Biochemist: What is the target, and where does the antibody sit?

Structural biologist: It is a SWIM-type domain-containing protein from a Thermoprotei archaeon, possibly just one domain. The antibody Fv covers a largely hydrophobic patch of strands and neighbouring loops. All structures and binding effects here are model predictions, and experiments might disagree.

Biochemist: These are the sequences, numbered sequentially along each chain.

Target: MCNLDKAFQKFEECMIKKGKSLSFIKRCRKRLRDVVKVKENMWIVKGRPSLGDWYSAYIVVYIEEKKRYMCSCQSPERAFSGKRRKELCSHVGAVILYNMVHRNEHAY

Starting antibody: VH: QVQLVQSGAEVKKPGSSVKVSCKASGGSFSNYAFGWVRQAPGQGLEWMGVIIPMFGATDYPQRFQGRVTITADESTATAYMELRSLRSDDTAVYYCARYDERGRPGEIIFYWGQGTLVTVSS VL: DIQMTQSPSSLSASVGDRVTITCRASDMRFPGFNWYQHKPGEAPKLLIYSASKLKTGVPSRFSGSGSGTDFTLTINNLQPEDFATYYCQQHLLVLLSFGGGTKVEIK

Computed backbone of the complex, before any changes:
Amino acid sequence: MCNLDKAFQKFEECMIKKGKSLSFIKRCRKRLRDVVKVKENMWIVKGRPSLGDWYSAYIVVYIEEKKRYMCSCQSPERAFSGKRRKELCSHVGAVILYNMVHRNEHAY
Amino acid sequence: QVQLVQSGAEVKKPGSSVKVSCKASGGSFSNYAFGWVRQAPGQGLEWMGVIIPMFGATDYPQRFQGRVTITADESTATAYMELRSLRSDDTAVYYCARYDERGRPGEIIFYWGQGTLVTVSS
Amino acid sequence: DIQMTQSPSSLSASVGDRVTITCRASDMRFPGFNWYQHKPGEAPKLLIYSASKLKTGVPSRFSGSGSGTDFTLTINNLQPEDFATYYCQQHLLVLLSFGGGTKVEIK
């Protein structure tokens, strides 16, 4: 069984449990090739206009003190509502998927 | 127009530390990064690290990891770079840089401070 | 790490010459590519951004080209004020690297 298939299945199950749509999951998968790891707890996700992105790249961080991800698309200047600033965006979703894929031994 | 004004020149002894400030004006708080670059006499430009003030997140090249600390104070729009355990080969002009708050990464224009000469000598 | 190979490391030229400087980037995933001019005692000056876009106020004798891993800065009709060191830079926000520089000297 390919480790990549197991990572995708685990991701889908996790996102469905969090109430995310299949459309959201599909967007996260489309972004997988756009994720660049900078260092522990910091990634950059290249923007795609076809997925509604205004910026060419987004910074995603994991905040150890808060035990949560944050994305630059959720800044006060960019979010249209407080609900959007708190929701899991597809940039963060793509980073979560990236981490599931690259924690497998075959991801090297 | 973003303007970056750095603190004045400093003379330091080996083993001490230096903290250079960089005050930004004329921009908004949506800028993505403050970076620091130095140039020693006769050398090329050397990237020292970056801070993303919105997250308080930093990244440093391996050669500076452990010796450099970059911080930012959003209330005063000021970034700081501290270099510890100074050696004579740390003598250089230190520049801060900040990119346009609204630019796309592929279209980013970096704004540079005037530079701060740090001389390390006994 | 981003590695940039800039060549030549120096060149000698006369006023009026056409000079060409090249950079090879190690990572095709990074869309940002800039060219800087740097003179002693001054901050680096942005000439070209996004590989080929001329910064406002920069003379049109400067041009940039390239994509992927290979990038070129061309200076046509070299002027006395163009004798300086030139640097390429590749970036993706916080991921940055400079080339080693090219010193353009008077022949």

The first trial is heavy-chain F29Y. What does Phe29 touch?

Structural biologist: Nothing steadily, and predicted stability is unchanged. Tyrosine makes no lasting contact either, so we keep the starting design as the baseline.

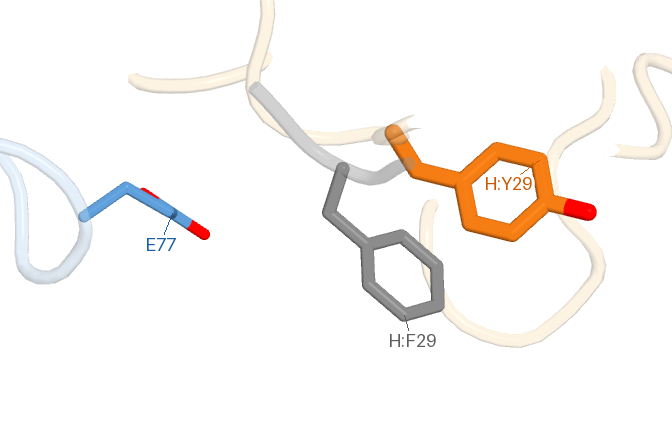
Heavy-chain F29Y near target Glu77, with old side chains gray, new ones orange and target residues blue. Dashes in these pictures mark polar contacts in a single prediction; the description keeps to bonds found in a majority of the models.

Biochemist: And heavy-chain Y32A?

Structural biologist: Tyr32 also lacks steady contact. The edit is predicted to be neutral and is dropped. Alanine stays off the target, and the ring seems dispensable.

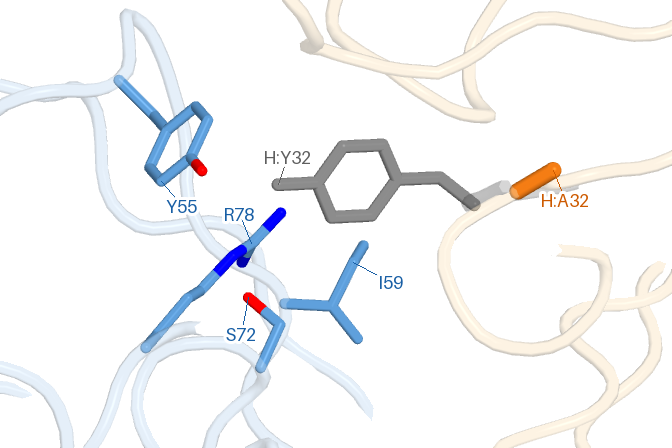
Heavy-chain Y32A with target Tyr55, Ile59, Ser72 and Arg78.

Biochemist: What about heavy-chain E101V+R102N+G103Q?

Structural biologist: These CDR-H3 residues have no steady contacts beforehand. The trio is predicted to stabilize the complex and becomes the baseline. Val101 grazes target Ala57, Asn102 packs against target Tyr55, and Gln103 hydrogen-bonds to target Ser56, backbone to backbone. Shedding two charges may let the loop settle, though no edit can be credited alone.

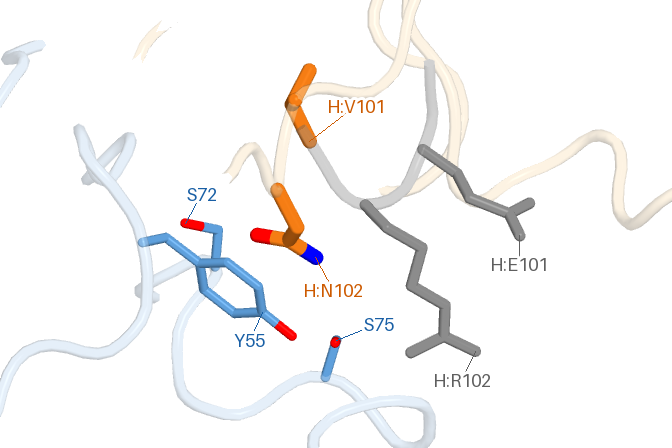
Heavy-chain E101V+R102N with target Tyr55, Ser72 and Ser75, the old binder overlaid on the new pose.

Biochemist: Light-chain L93R?

Structural biologist: Leu93 lies against target Ile44, Ala57, Tyr58 and Ile59. Arginine is predicted to destabilize the complex greatly, and no reliable pose emerges. A charge probably suits this hydrophobic spot poorly.

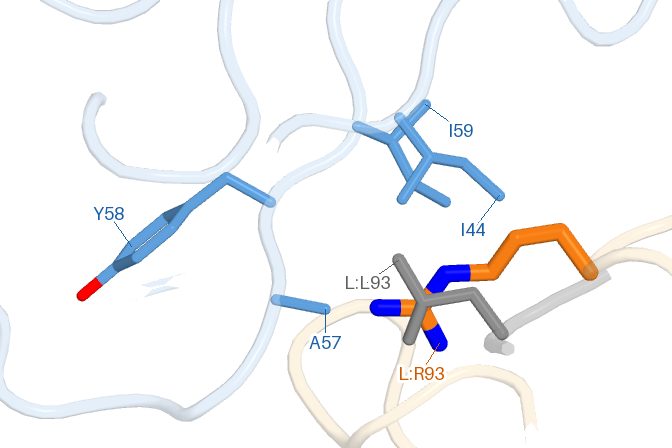
Light-chain L93R with target Ile44, Ala57, Tyr58 and Ile59.

Biochemist: Heavy-chain N31R+A57L with light-chain L92I?

Structural biologist: Asn31 hydrogen-bonds to target Glu77, Ala57 brushes target Met42 and Val61, and Leu92 rests on target Val36, Ile44 and Lys46. Together the edits are predicted to destabilize the complex. The pose shifts, Arg31 only grazes Glu77, and Ile92 trades Val36 and Lys46 for Val38. Heavy-chain Thr58 also loses its hydrogen bond to target Lys39. These losses may outweigh new polar contacts elsewhere.

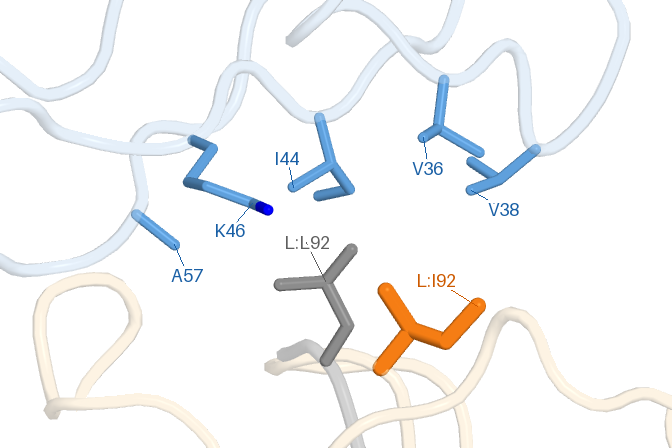
Light-chain L92I with target Val36, Val38, Ile44, Lys46 and Ala57.

Biochemist: Heavy-chain S28G with light-chain L93R+L95F?

Structural biologist: Ser28 skims target Glu77, Leu93 occupies its hydrophobic spot, and Leu95 contacts target Val38 and Ile44. The set is predicted to destabilize the complex severely. In a shifted pose, Arg93 keeps only Ala57, while Phe95 leaves Ile44 for Lys39 and Met42. Arginine could suffice to explain this, given its effect alone.

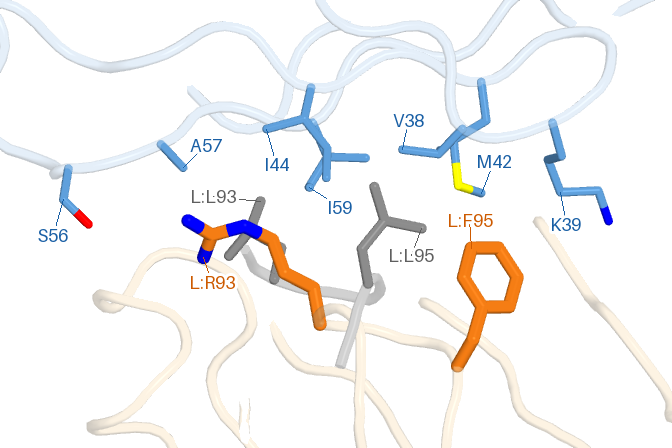
Light-chain L93R+L95F with target Val38, Met42, Ile44, Ala57 and Ile59.

Biochemist: Light-chain F30D?

Structural biologist: Phe30 hardly reaches target Val36. Aspartate is predicted to stabilize the complex, so it joins the baseline. It forms a backbone-mediated hydrogen bond with target Lys46, although some heavy-chain contacts disappear. An acid near that lysine plausibly serves better than an underused ring.

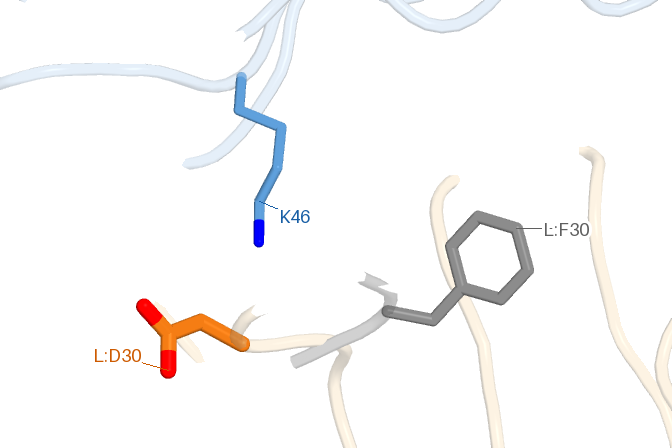
Light-chain F30D with target Lys46, the old binder overlaid on the new pose.

Biochemist: Heavy-chain F55M+A57S with light-chain L95F?

Structural biologist: Phe55 nestles among target Ile59, Val61, Met70, Cys71 and Ser72, while Ala57 and Leu95 sit as before. This combination is predicted to destabilize the complex sharply. Met55 and Ser57 keep their partners, but Phe95 again loses target Ile44. Its ring may fit badly, or methionine may fill the heavy-chain position less well.

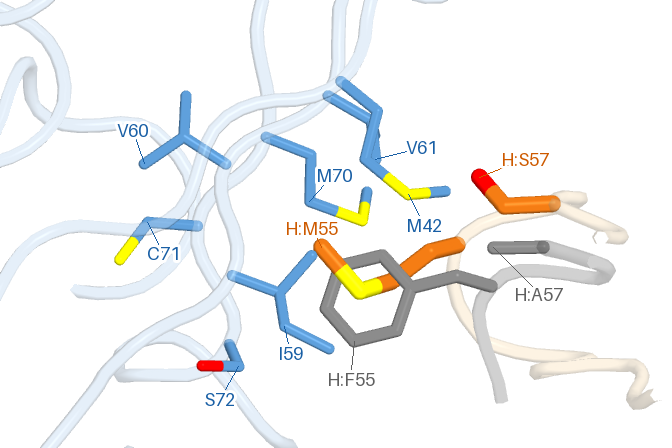
Heavy-chain F55M+A57S with target Met42, Ile59, Val61, Met70, Cys71 and Ser72.

Biochemist: Heavy-chain S30R?

Structural biologist: Ser30 just reaches target Pro76. Predicted stability holds level, and the baseline stands. Arginine finds no steady partner, presumably facing solvent.

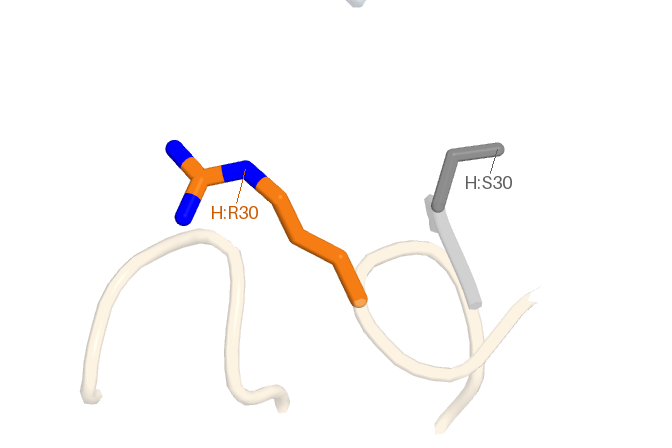
Heavy-chain S30R, with the old binder overlaid on the new pose.

Biochemist: Light-chain R29I?

Structural biologist: Arg29 has a backbone-mediated hydrogen bond with target Lys46. Swapping it is predicted to destabilize the complex strongly. Isoleucine loses that bond and packs on target Val36. Perhaps its branched side chain reshapes the loop, though the contacts hardly explain so large an effect.

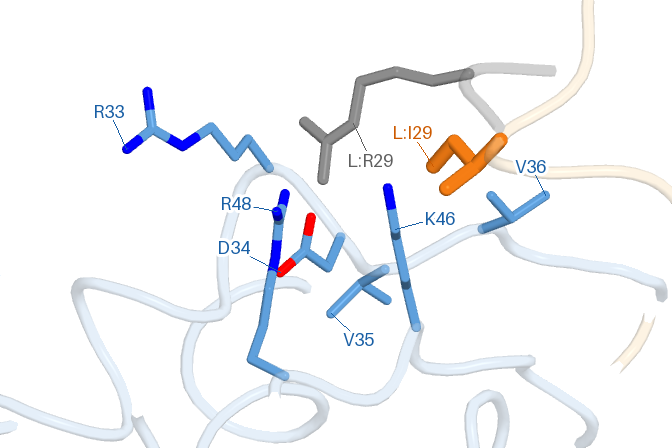
Light-chain R29I with target Arg33, Val36, Lys46 and Arg48.

Biochemist: Light-chain P31N+G32F+K55H?

Structural biologist: Only Pro31 touches the target, lightly, at Lys46. The prediction is essentially unchanged, so none is kept. Phe32 reaches target Ser56, while Asn31 and His55 make no steady contact.

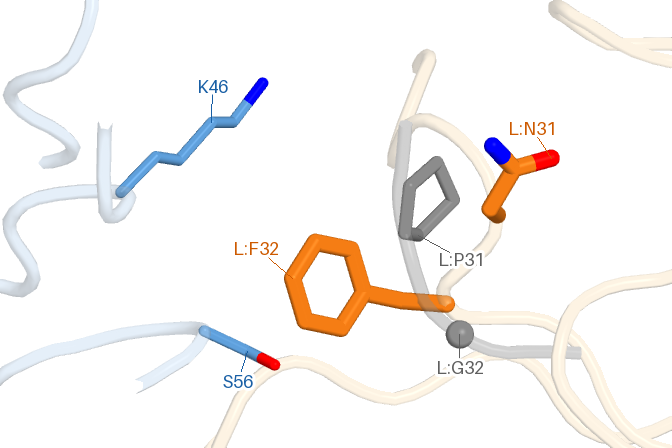
Light-chain P31N+G32F with target Lys46 and Ser56.

Biochemist: Heavy-chain A33L+D100K with light-chain G32F?

Structural biologist: None of the old residues has steady contact. This set is predicted to stabilize the complex and becomes the baseline. Leu33 brushes target Ile59, Phe32 meets target Ser56, and Lys100 has no steady partner. Heavy-chain Ile52 also regains target Met42. Since G32F brought no gain in different company, the heavy-chain edits may contribute, perhaps by supporting the loops.

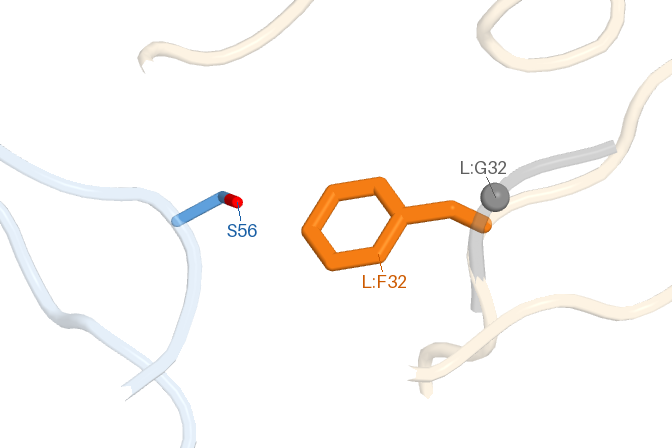
Light-chain G32F with target Ser56.

Biochemist: Heavy-chain F55N+V101Q with light-chain M28E?

Structural biologist: Phe55 fills its hollow, Val101 grazes target Ala57, Ile59 and Ser72, and Met28 has no steady contact. These edits are predicted to destabilize the complex. Asn55 merely skims target Val61 and Ile63. That lost packing probably outweighs Gln101 settling against Ile59 and Ser72 and Glu28 brushing target Lys46.

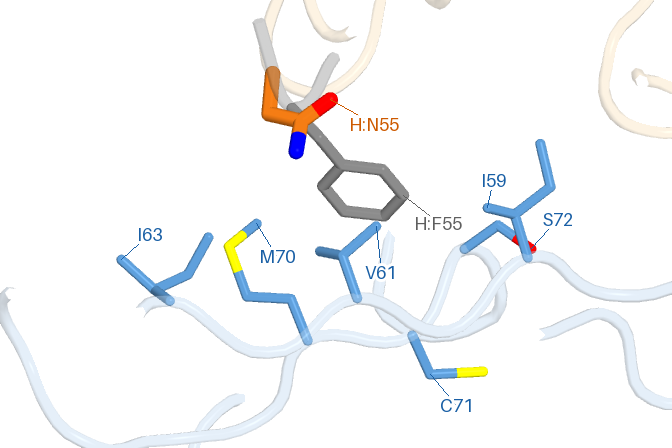
Heavy-chain F55N with target Ile59, Val61, Ile63, Met70, Cys71 and Ser72.

Biochemist: Heavy-chain V101I+P105I with light-chain F32N?

Structural biologist: Val101 makes those light contacts, and Pro105 and Phe32 both lean on target Ser56. No clear change is predicted, leaving the baseline in place. Ile101 packs against target Ile59 and Ser72, Ile105 keeps Ser56, and Asn32 loses it. Gains and losses may cancel.

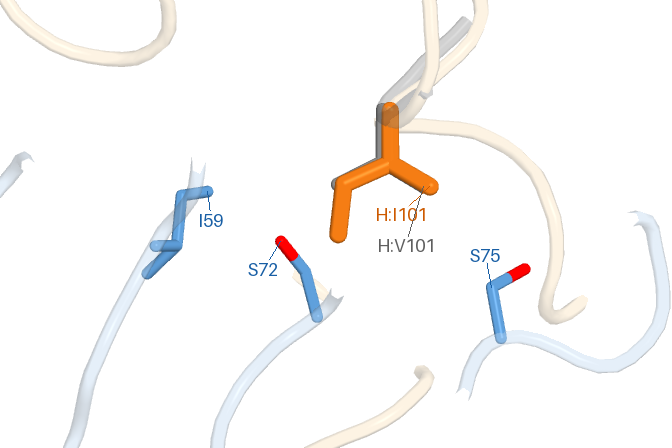
Heavy-chain V101I with target Ile59, Ser72 and Ser75.

Biochemist: Heavy-chain D59N+R104K with light-chain V94Y?

Structural biologist: Asp59 brushes target Val38 and Lys39, Arg104 lies against target Trp54, and Val94 against Val38. Changing all three is predicted to destabilize the complex greatly. Lys104 adds target Tyr55, and Tyr94 spreads onto target Met42, Ile44 and Ile59. However, heavy-chain Met54 loses target Ser72 and light-chain Leu92 loses target Lys46. The bulky tyrosine may crowd the interface, though it is not tested alone.

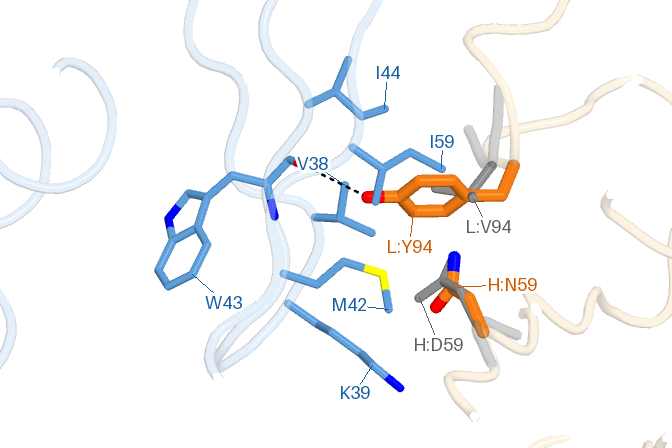
Heavy-chain D59N and light-chain V94Y with target Val38, Lys39, Met42, Ile44 and Ile59.

Biochemist: Heavy-chain D59S with light-chain L92F+L93M?

Structural biologist: Asp59 sits as before, Leu92 contacts target Ile44 and Lys46, and Leu93 covers target Ala57, Tyr58 and Ile59. The complex is predicted to be about as stable, and the edits are set aside. Ser59 remains peripheral, Phe92 adds target Val36 and Ala57, and Met93 trades Tyr58 for Ile44. Both light-chain positions seem to accept some other hydrophobic residues.

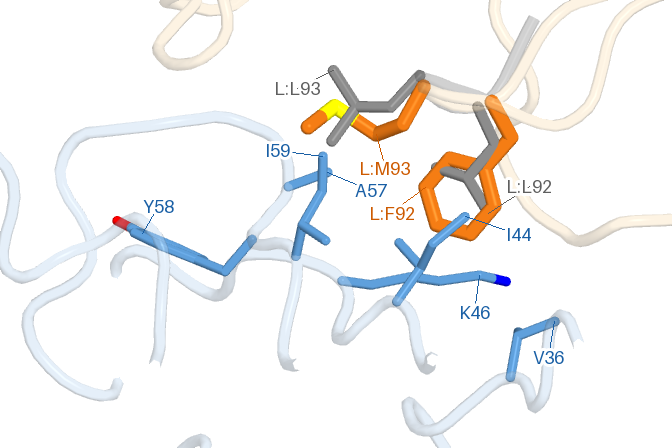
Light-chain L92F+L93M with target Val36, Ile44, Lys46, Ala57, Tyr58 and Ile59.

Biochemist: Heavy-chain N102T with light-chain F32I+L95G?

Structural biologist: Asn102 contacts target Tyr55, Phe32 target Ser56, and Leu95 target Val38 and Ile44. The trial is predicted to destabilize the complex. Thr102 keeps Tyr55, but Ile32 only grazes Ser56 and Gly95 loses both partners. Removing leucine likely leaves a hydrophobic gap.

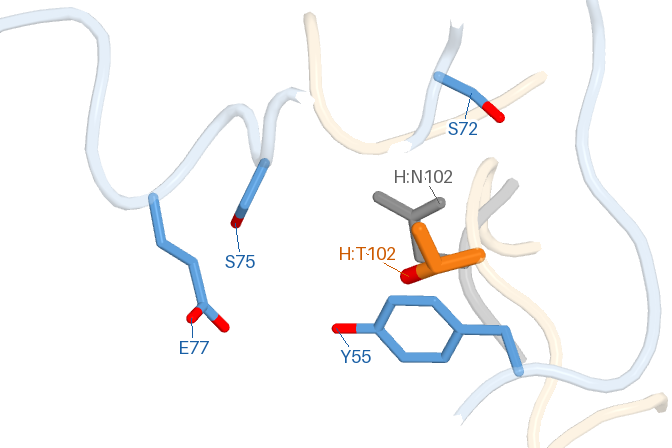
Heavy-chain N102T with target Tyr55, Ser72, Ser75 and Glu77.

Biochemist: Heavy-chain P53T?

Structural biologist: Pro53 has no steady contact, and the edit leaves predicted stability much the same. Threonine also stays clear of the target and is not kept.

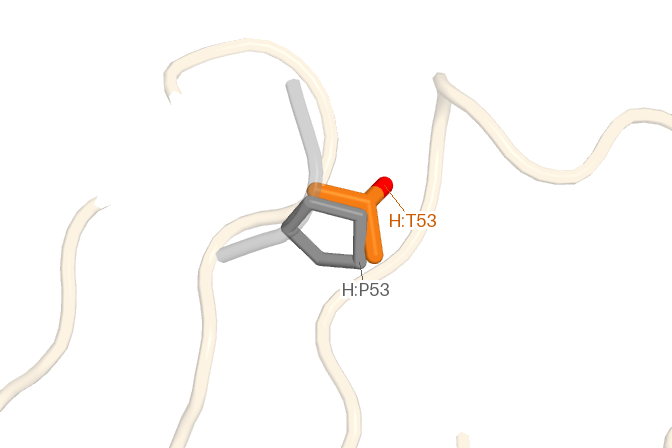
Close-up of heavy-chain P53T.

Biochemist: Which design comes out best overall?

Structural biologist: The one carrying heavy-chain A33L+D100K+E101V+R102N+G103Q and light-chain F30D+G32F. It is predicted to form a far more stable complex than the start, with a confidently modelled interface.

Final antibody: VH: QVQLVQSGAEVKKPGSSVKVSCKASGGSFSNYLFGWVRQAPGQGLEWMGVIIPMFGATDYPQRFQGRVTITADESTATAYMELRSLRSDDTAVYYCARYKVNQRPGEIIFYWGQGTLVTVSS VL: DIQMTQSPSSLSASVGDRVTITCRASDMRDPFFNWYQHKPGEAPKLLIYSASKLKTGVPSRFSGSGSGTDFTLTINNLQPEDFATYYCQQHLLVLLSFGGGTKVEIK

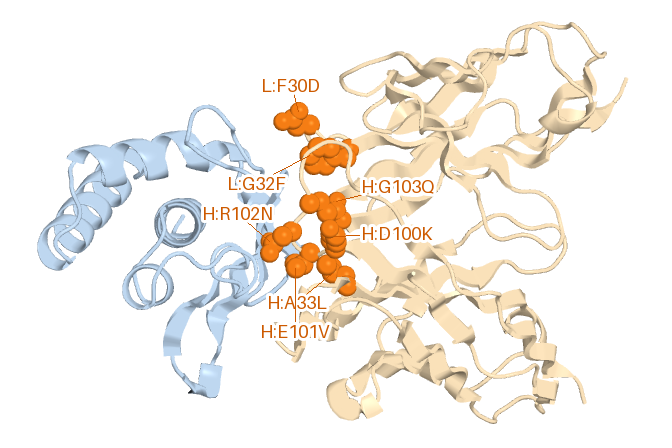
The final complex, with the target pale blue, the binder pale orange and changed side chains as orange spheres.

Biochemist: So what does this target want from a binder?

Structural biologist: The predictions favor a well-fitted hydrophobic centre. Heavy-chain Phe55, flanked by Ile52 and Met54, covers target Ile59, Val61 and Met70. Light-chain Leu92, Leu93, Val94 and Leu95 cover target Val38, Ile44 and Ala57 through Ile59. Around that centre, they favor heavy-chain Asn102 through Pro105 lying along target Trp54 through Ser56, with backbone hydrogen bonding, and light-chain Arg29 and Asp30 near target Lys46.

In the light chain, they argue against arginine at 93 and isoleucine at 29. Less certainly, because other edits came along, they disfavor tyrosine at light-chain 94, phenylalanine or glycine at light-chain 95, and methionine or asparagine in place of heavy-chain Phe55.